The target was an ArnR1-like winged helix-turn-helix domain-containing protein from unclassified Nitrososphaerota.

Target sequence: MSGELHIIDNILKQSVTGWGNRDWIDILENILETCENGSLKTHVKYRCNLGSQKTAQYMQFLQNHDLVESVRSSSSKLQMFKTTKTGKRYVEAYKQIERIFKER

Starting minibinder sequence: SRRELRRILRRARRALRDAISAVLAEPNPSAALRERLRRRLRRFVARQPGLGPRRARALREGFEGVLDAAEN

Computed backbone of the complex, before any changes:
């Protein structure tokens, strides 16, 4: 358990040095928005401007905390990822925080 | 000023990040931990003098919402 936190902390800290100086918490919000109606992992990768390894790490983290769930497409057998009800509440609250600082 | 608000946003993100990390470090966060984290975030908001009462209330509500979601 403490080992999992250390691994997660290292991964998420690395995202602070990513392109555009995005914080890992902003990246989480972006992924959750991308998956609101269901998304392939490859679409998440491109939409959120992430590498494959980081995309997998973020998706595992979000699934482990019930913010995203795996859903199987009935038509394609491809694994889809959909933001849960809890994940949607996270996004709405996060957007409220962002709006505070964008409005005059 | 806009520069001051951006600085406050960066600090708010750090404070939220630390609180979320603390929640996720425990498999079943206690009520005491949850209340301590909420108190820490409320204190952070209170320490931001460039934040008007409307923005302060909205930030507190936003912090509560994100933390509630992270705790399930």
């Amino acid at each position: 358990m403490s080992g999992e936190l250390h691994i997660i902390d290292n991964i998420l800290k690395q995202s602070v040095t990513g392109w555009g100086n995005r914080d890992w918490i902003d990246i989480l919000e972006n992924i959750l928005e991308t998956c609101e109606n269901g998304s392939l992992k490859t679409h998440v990768k491109y939409r959120c401007n992430l590498g494959s390894q980081k995309t997998a790490q973020y998706m595992q983290f979000l699934q482990n905390h019930d913010l995203v769930e795996s859903v199987r497409s009935s038509s394609s057998k491809l694994q889809m990822f959909k933001t849960t009800k809890t994940g949607k509440r996270y996004v709405e609250a996060y957007k409220q925080i962002e709006r505070i600082f964008k409005e005059r | 000023s806009r520069r001051e608000l951006r600085r406050i946003l960066r600090r708010a993100r750090r404070a939220l990040r630390d609180a979320i990390s603390a929640v996720l470090a425990e498999p079943n966060p206690s009520a005491a931990l949850r209340e301590r984290l909420r108190r820490r975030l409320r204190r952070f908001v209170a320490r931001q003098p460039g934040l008007g009462p409307r923005r302060a209330r909205a930030l507190r509500e936003g912090f509560e919402g994100v933390l509630d979601a992270a705790e399930n």

All structures and changes in binding were predicted computationally, and none was confirmed by measurement.

## Trial 1: p.Leu16Met

Leu16, in helix 1 of the binder, only grazed target Ile25 and Ile97. Against the target, p.Leu16Met made for a worse predicted binder than the start, which remained the working design. The variant could not be placed reliably, so the cause was uncertain, though flexible methionine may have fitted less well than branched leucine.

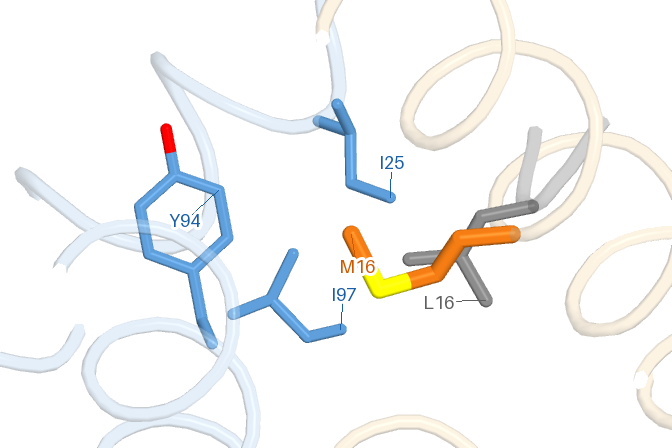
The p.Leu16Met site with target Ile25, Tyr94 and Ile97, showing the old side chain in gray, the new in orange and target residues in blue. The close-ups each come from a single predicted structure, whose polar contacts are dashed; the text counts only contacts that most of the models share.

## Trial 2: p.Ile8Arg and p.Ser21Asp

In binder helix 1, Ile8 rested against target Phe101, while Ser21 brushed target Leu5 and Trp24. The double variant was predicted to bind worse and was dropped. Its position on the target was uncertain. Both mutations put a charge beside hydrophobic residues, and either could have been responsible.

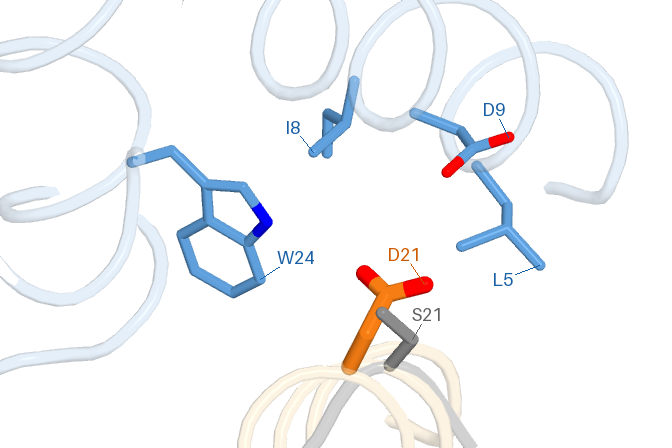
The p.Ser21Asp site, with the variant laid onto the earlier design's pose, beside target Leu5, Ile8, Asp9 and Trp24.

## Trial 3: p.Leu24Ala

Binder Leu24, late in helix 1, lay against target Phe61 and His65. The p.Leu24Ala variant outperformed the working design in predicted binding and replaced it. Alanine kept the contact with target Phe61, and binder Leu16 gained one with target Tyr94. The smaller side chain may have let the helix settle more comfortably.

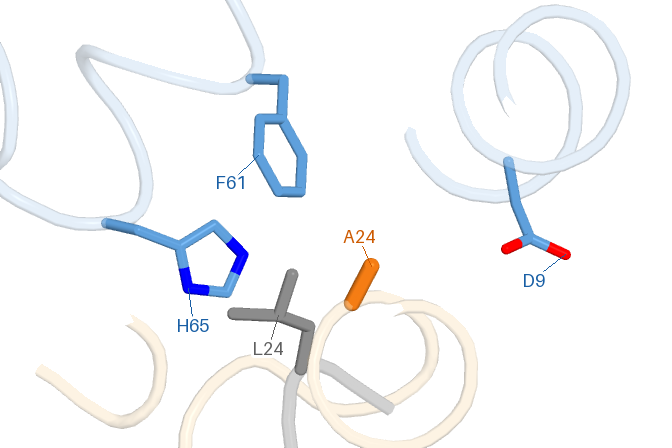
The p.Leu24Ala site with target Asp9, Phe61 and His65.

## Trial 4: p.Leu9Val

Binder Leu9 was one of the helix 1 residues gathered around target Phe101. With p.Leu9Val, predicted binding went down sharply, and the mutation was not kept. No dependable complex emerged. Valine branches close to the backbone, which may have strained the helix or crowded its approach to the aromatic ring.

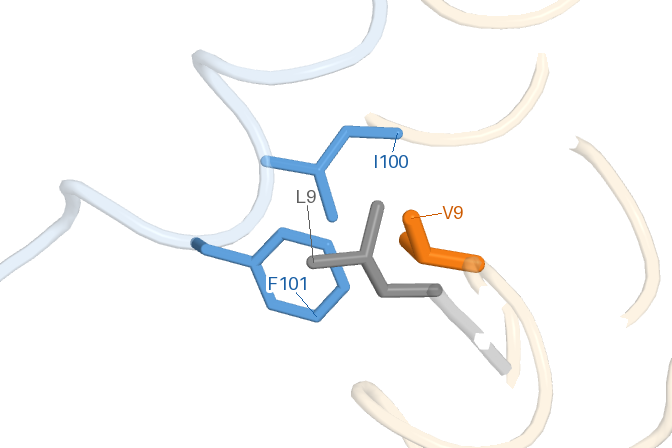
The p.Leu9Val site with target Ile100 and Phe101.

## Trial 5: p.Arg13Trp

Arg13, in binder helix 1, leaned on target Ile25 and formed salt bridges with target Asp26 and Glu98. Applied to the working design, p.Arg13Trp strongly disfavored modelled binding, so arginine stayed. The variant had no reliable placement. A bulky, neutral ring cannot form salt bridges and probably suited this acidic patch poorly.

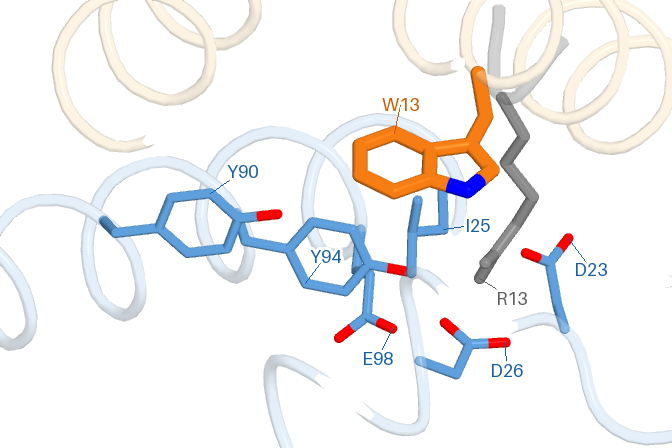
The p.Arg13Trp variant laid onto the earlier design's pose, with target Asp23, Ile25, Asp26, Tyr90, Tyr94 and Glu98.

## Trial 6: p.Ala12Val

Binder Ala12, in helix 1, had no consistent contact with the target. The prediction for p.Ala12Val was severely impaired binding, and alanine was retained. There was no trustworthy complex, and lost contacts could not explain the result. The position may simply have lacked room for a branched side chain.

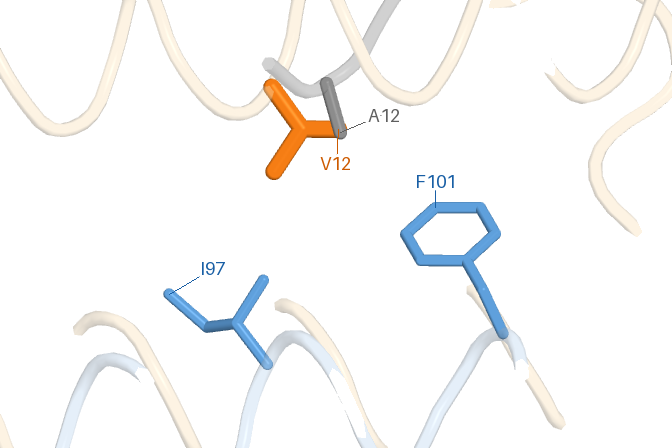
The p.Ala12Val site with target Ile97 and Phe101.

## Trial 7: p.Ala70Leu

Ala70, near the end of binder helix 3, made a hydrogen bond through its backbone to target His65. Against the target, p.Ala70Leu made for a far better predicted binder, and it joined p.Leu24Ala in the working design.

Leucine laid its side chain against target His65, plausibly covering surface that alanine could not reach. New salt bridges linked binder Arg13 to target Asp23 and binder Arg54 to target Glu103. In exchange, binder Val66 lost contact with target Tyr94, and binder Asn72 with target Asp66 and Thr86.

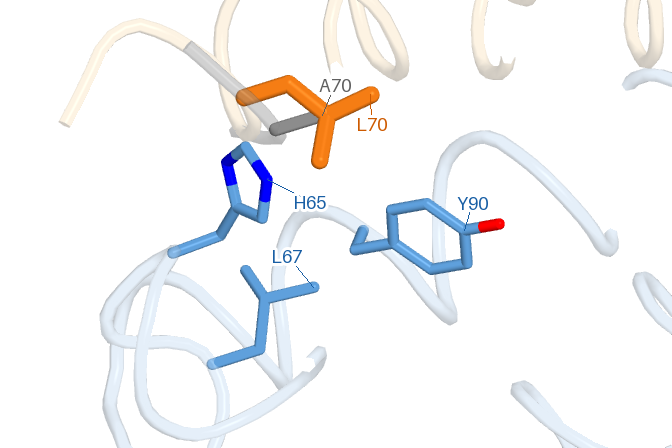
The p.Ala70Leu site with target His65, Leu67 and Tyr90.

## Trial 8: p.Pro27Gly

Binder Pro27, in the loop after helix 1, touched target Met1 and Leu5. The p.Pro27Gly variant was predicted to bind about equally and was not adopted. Glycine made no lasting contact, suggesting that this grip on the target's N-terminus contributed little.

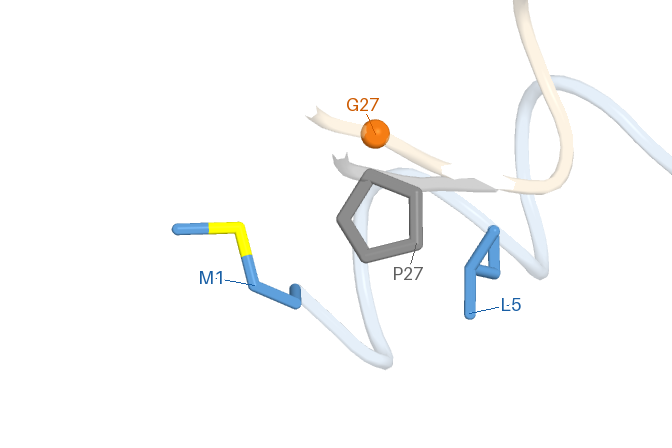
The p.Pro27Gly site with target Met1 and Leu5.

## Trial 9: p.Ala24Ile

Binder Ala24 sat against target Phe61. The p.Ala24Ile variant underperformed the working design in predicted binding and was set aside. Isoleucine reached target Ile8 as well as Phe61, yet like leucine it ranked below alanine. This end of helix 1 apparently benefited more from a small residue than from added contact.

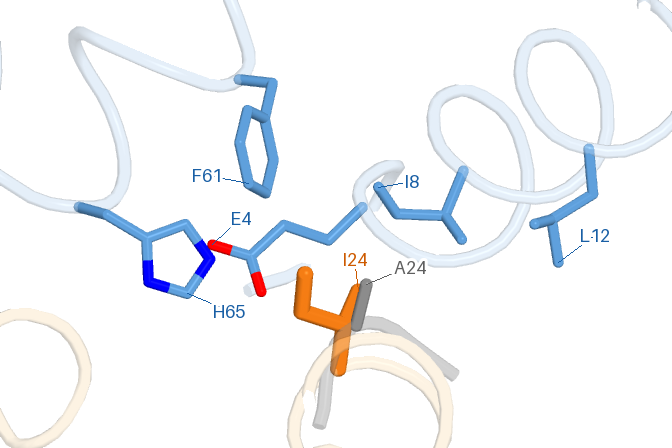
The p.Ala24Ile site with target Glu4, Ile8, Leu12, Phe61 and His65.

## Trial 10: p.Arg13Val

Binder Arg13 now paired with target Asp23, Asp26 and Glu98, hydrogen-bonded to target Tyr94 and lay along target Ile25. With p.Arg13Val, computed binding went down, so arginine stayed. Valine only skimmed target Asp23 and Ile25. Binder Leu16 gained contact with that isoleucine, but this apparently could not replace the polar network.

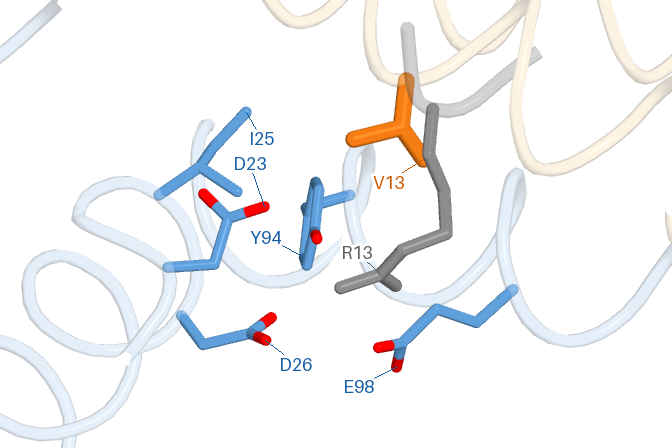
The p.Arg13Val site with target Asp23, Ile25, Asp26, Tyr94 and Glu98.

## Trial 11: p.Arg2Asp

Arg2, at the start of binder helix 1, made glancing contact with target Arg104. Applied to the working design, p.Arg2Asp was roughly neutral for predicted binding and was not kept. Aspartate found no steady partner, so the position was probably too peripheral for its charge to matter.

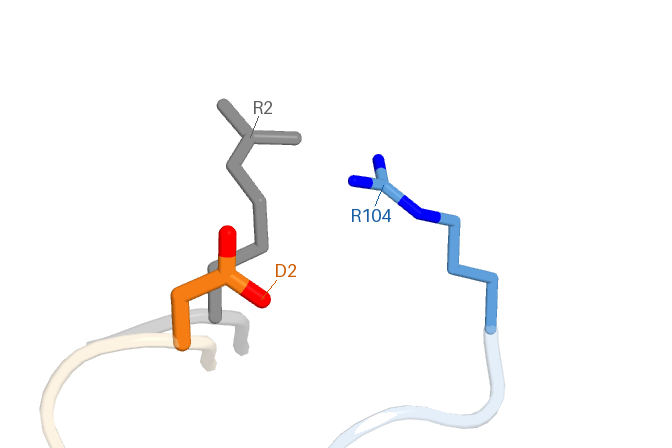
The p.Arg2Asp site with target Arg104.

## Trial 12: p.Arg55Ile

Arg55, in binder helix 3, lay against target Ile100 and hydrogen-bonded to the target backbone at Ile100 and Glu103. The prediction for p.Arg55Ile was impaired binding, and arginine was retained.

Isoleucine only grazed target Ile100 and Arg104. Binder Leu70 gained contact with target Tyr90, while binder Pro27 lost target Met1. The likely cost was the hydrogen bonds, which a hydrocarbon side chain cannot donate.

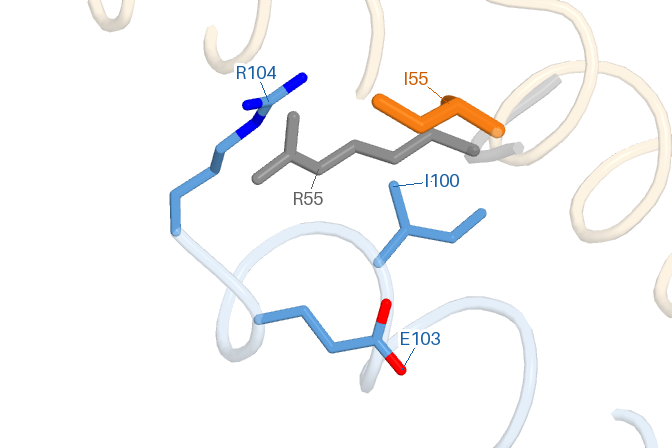
The p.Arg55Ile site with target Ile100, Glu103 and Arg104.

## Trial 13: p.Gly62Phe

Gly62, midway along binder helix 3, lightly touched target Ala93, Gln96 and Ile97. Against the target, p.Gly62Phe made for a far worse predicted binder and was discarded. The variant could not be positioned with confidence. Glycine probably let the binder and target helices approach too closely to admit a ring.

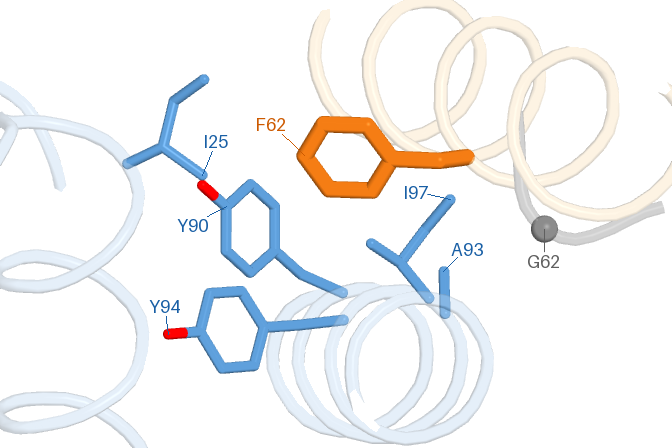
The p.Gly62Phe site with target Ile25, Tyr90, Ala93, Tyr94 and Ile97.

## Trial 14: p.Glu61Lys

Binder Glu61, in helix 3, hydrogen-bonded to target Gln96. The p.Glu61Lys variant was expected to bind about equally, and the working design stood. Lysine merely brushed that glutamine, suggesting that the bond was worth little, as is common where water competes for polar groups.

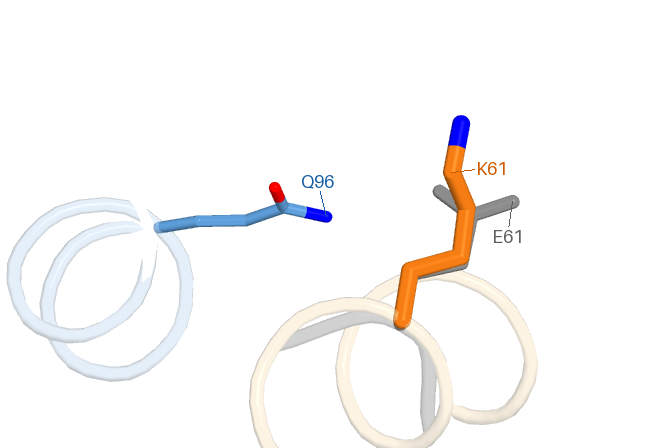
The p.Glu61Lys site with target Gln96.

## Trial 15: p.Leu9Gly and p.Arg34Tyr

Binder Leu9 contacted target Phe101, whereas Arg34, in binder helix 2, had no steady target partner. The double variant outperformed the working design in predicted binding, and both mutations were carried forward.

Gly9 only grazed target Phe101, as Tyr34 did target His65. However, binder Ala12 and Leu59 gained contact with target Phe101, and binder Ile20 with target Ile25. Binder Arg13 lost its contact with that isoleucine, Arg54 its salt bridge to target Glu103, and Arg55 its hydrogen bond to target Ile100.

Removing the leucine side chain may have let neighboring residues close around the ring in a way that valine did not allow. Neither mutation was tried alone, so the credit could not be assigned.

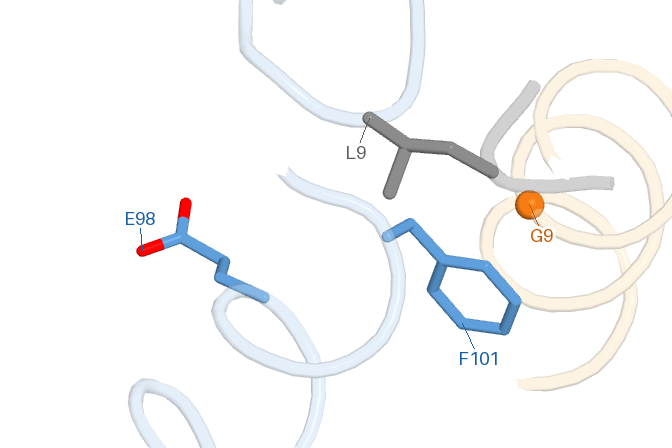
The p.Leu9Gly site with target Glu98 and Phe101.

## Trial 16: p.Arg13Glu and p.Val66Tyr

Binder Arg13 bridged to target Asp23 and Asp26 and hydrogen-bonded to the target backbone at Trp19 and Asn21. Val66, in binder helix 3, rested on target Tyr90 and Ala93. With both mutations, predicted binding went down, and neither was kept.

Glu13 placed a negative charge near both aspartates. Tyr66 kept valine's contacts, added target Tyr94 and hydrogen-bonded to target Tyr90, but binder Leu16 and Ile20 lost target Tyr94 and Phe61, respectively. Repulsion was a plausible cause, although the tyrosine may have contributed.

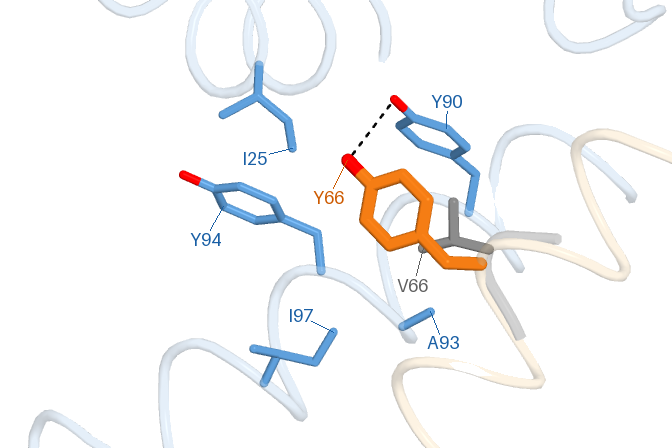
The p.Val66Tyr site with target Ile25, Tyr90, Ala93, Tyr94 and Ile97.

## Trial 17: p.Val66Tyr and p.Asn72Gln

Binder Val66 still touched target Tyr90 and Ala93, and the binder's terminal Asn72 hydrogen-bonded to the backbone of target His65. Applied to the working design, the pair disfavored modelled binding and was dropped.

Tyr66 again bonded to target Tyr90 and reached Tyr94, now also Ile97. Gln72 kept the backbone bond and touched target Asp66. Binder Arg13 and Pro27 gained target Ile25 and Leu5, respectively, while binder Leu16 and Ile20 lost target Tyr94 and Ile25. Tyrosine may have displaced helix 1 contacts in both variants, though it was never tested alone.

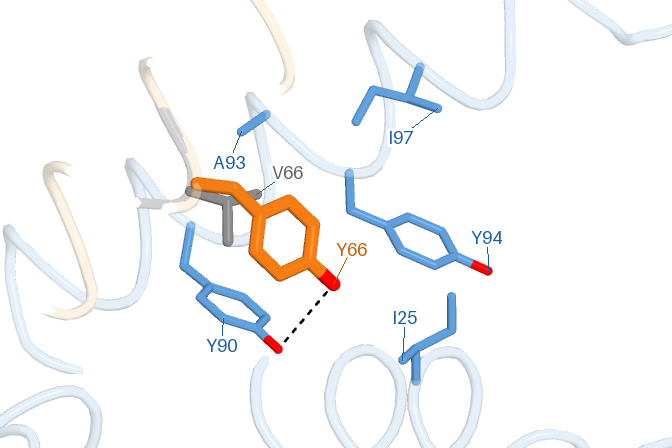
The p.Val66Tyr site in this variant, with target Ile25, Tyr90, Ala93, Tyr94 and Ile97.

## Trial 18: p.Ile8Val

Ile8, in binder helix 1, lay against target Phe101. The prediction for p.Ile8Val was essentially unaltered binding, and isoleucine stayed. Valine still reached the ring, so the extra carbon seemed dispensable.

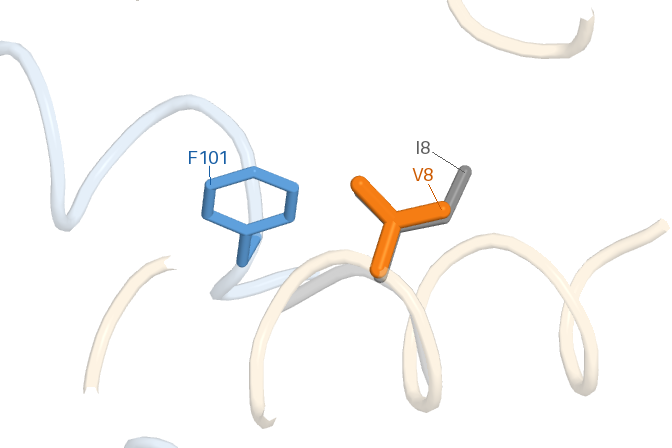
The p.Ile8Val site with target Phe101.

## Trial 19: p.Gly62Val

Binder Gly62 remained in light contact with target Ala93, Gln96 and Ile97. Against the target, p.Gly62Val made for a far worse predicted binder and was rejected.

Valine pressed against those residues, and the binder shifted. Binder Arg13 gained target Tyr94 and Ile97, and binder Arg14 replaced Arg17 in a salt bridge to target Asp23. Binder Ala12 and Ile20 lost target Phe101 and Trp24, respectively. As with phenylalanine, added bulk probably wedged the helices apart.

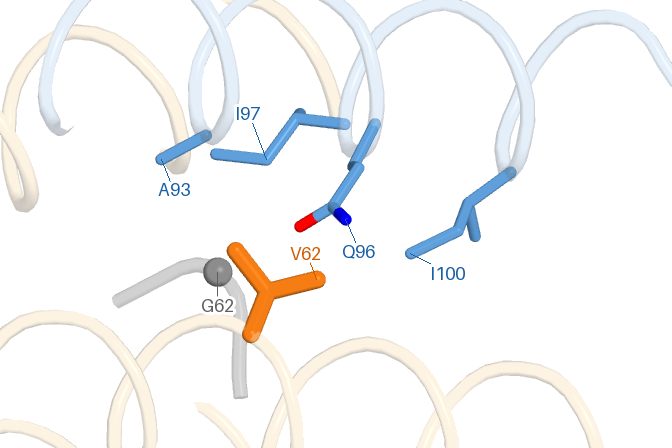
The p.Gly62Val site with target Ala93, Gln96, Ile97 and Ile100.

## The final design and the target's preferences

The best design came from trial 15 and carried p.Leu9Gly, p.Leu24Ala, p.Arg34Tyr and p.Ala70Leu. It had a confidently modelled interface and was predicted to bind far better than the start.

Final sequence: SRRELRRIGRRARRALRDAISAVAAEPNPSAALYERLRRRLRRFVARQPGLGPRRARALREGFEGVLDALEN

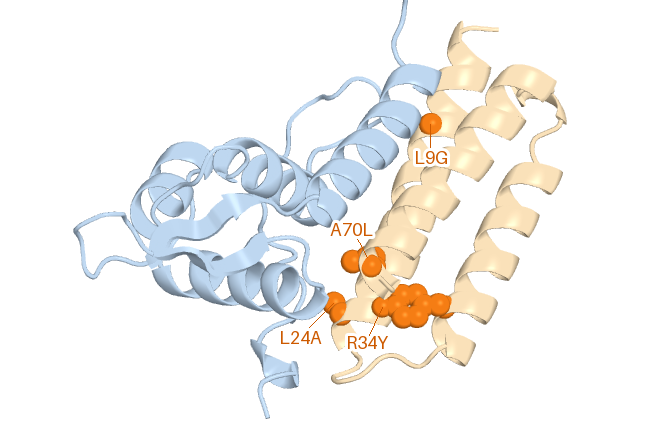
The whole final complex, with the target pale blue, the binder pale orange and side chains that differ from the start as orange spheres.

The predictions favored a hydrophobic face built from binder helices 1 and 3. Binder Leu5, Ile8, Ala12, Leu59 and the loop residue Leu51 surrounded target Phe101. Binder Leu16 and Ile20 together covered target Trp24, Ile25, Phe61 and Tyr94, while binder Phe63, Val66 and Ala69 lined the target helix bearing Tyr90, Ala93 and Ile97. Leucine at binder position 70, beside target His65, gave the one large predicted gain.

They also favored arginine at binder position 13, facing target Asp23 and Asp26, and at position 55, beside target Ile100. Small residues were preferred elsewhere on the binder: alanine at 12 and 24, glycine at 62, and glycine at 9 when paired with tyrosine at 34. Binder positions 2, 27 and 61 tolerated the changes tried, and position 8 accepted valine.

The predictions argued against bulk at binder positions 12, 24 and 62, valine at 9, methionine at 16 and the loss of either key arginine. Less certainly, since they came only in pairs, charges at 8 and 21 and tyrosine at 66 were also disfavored.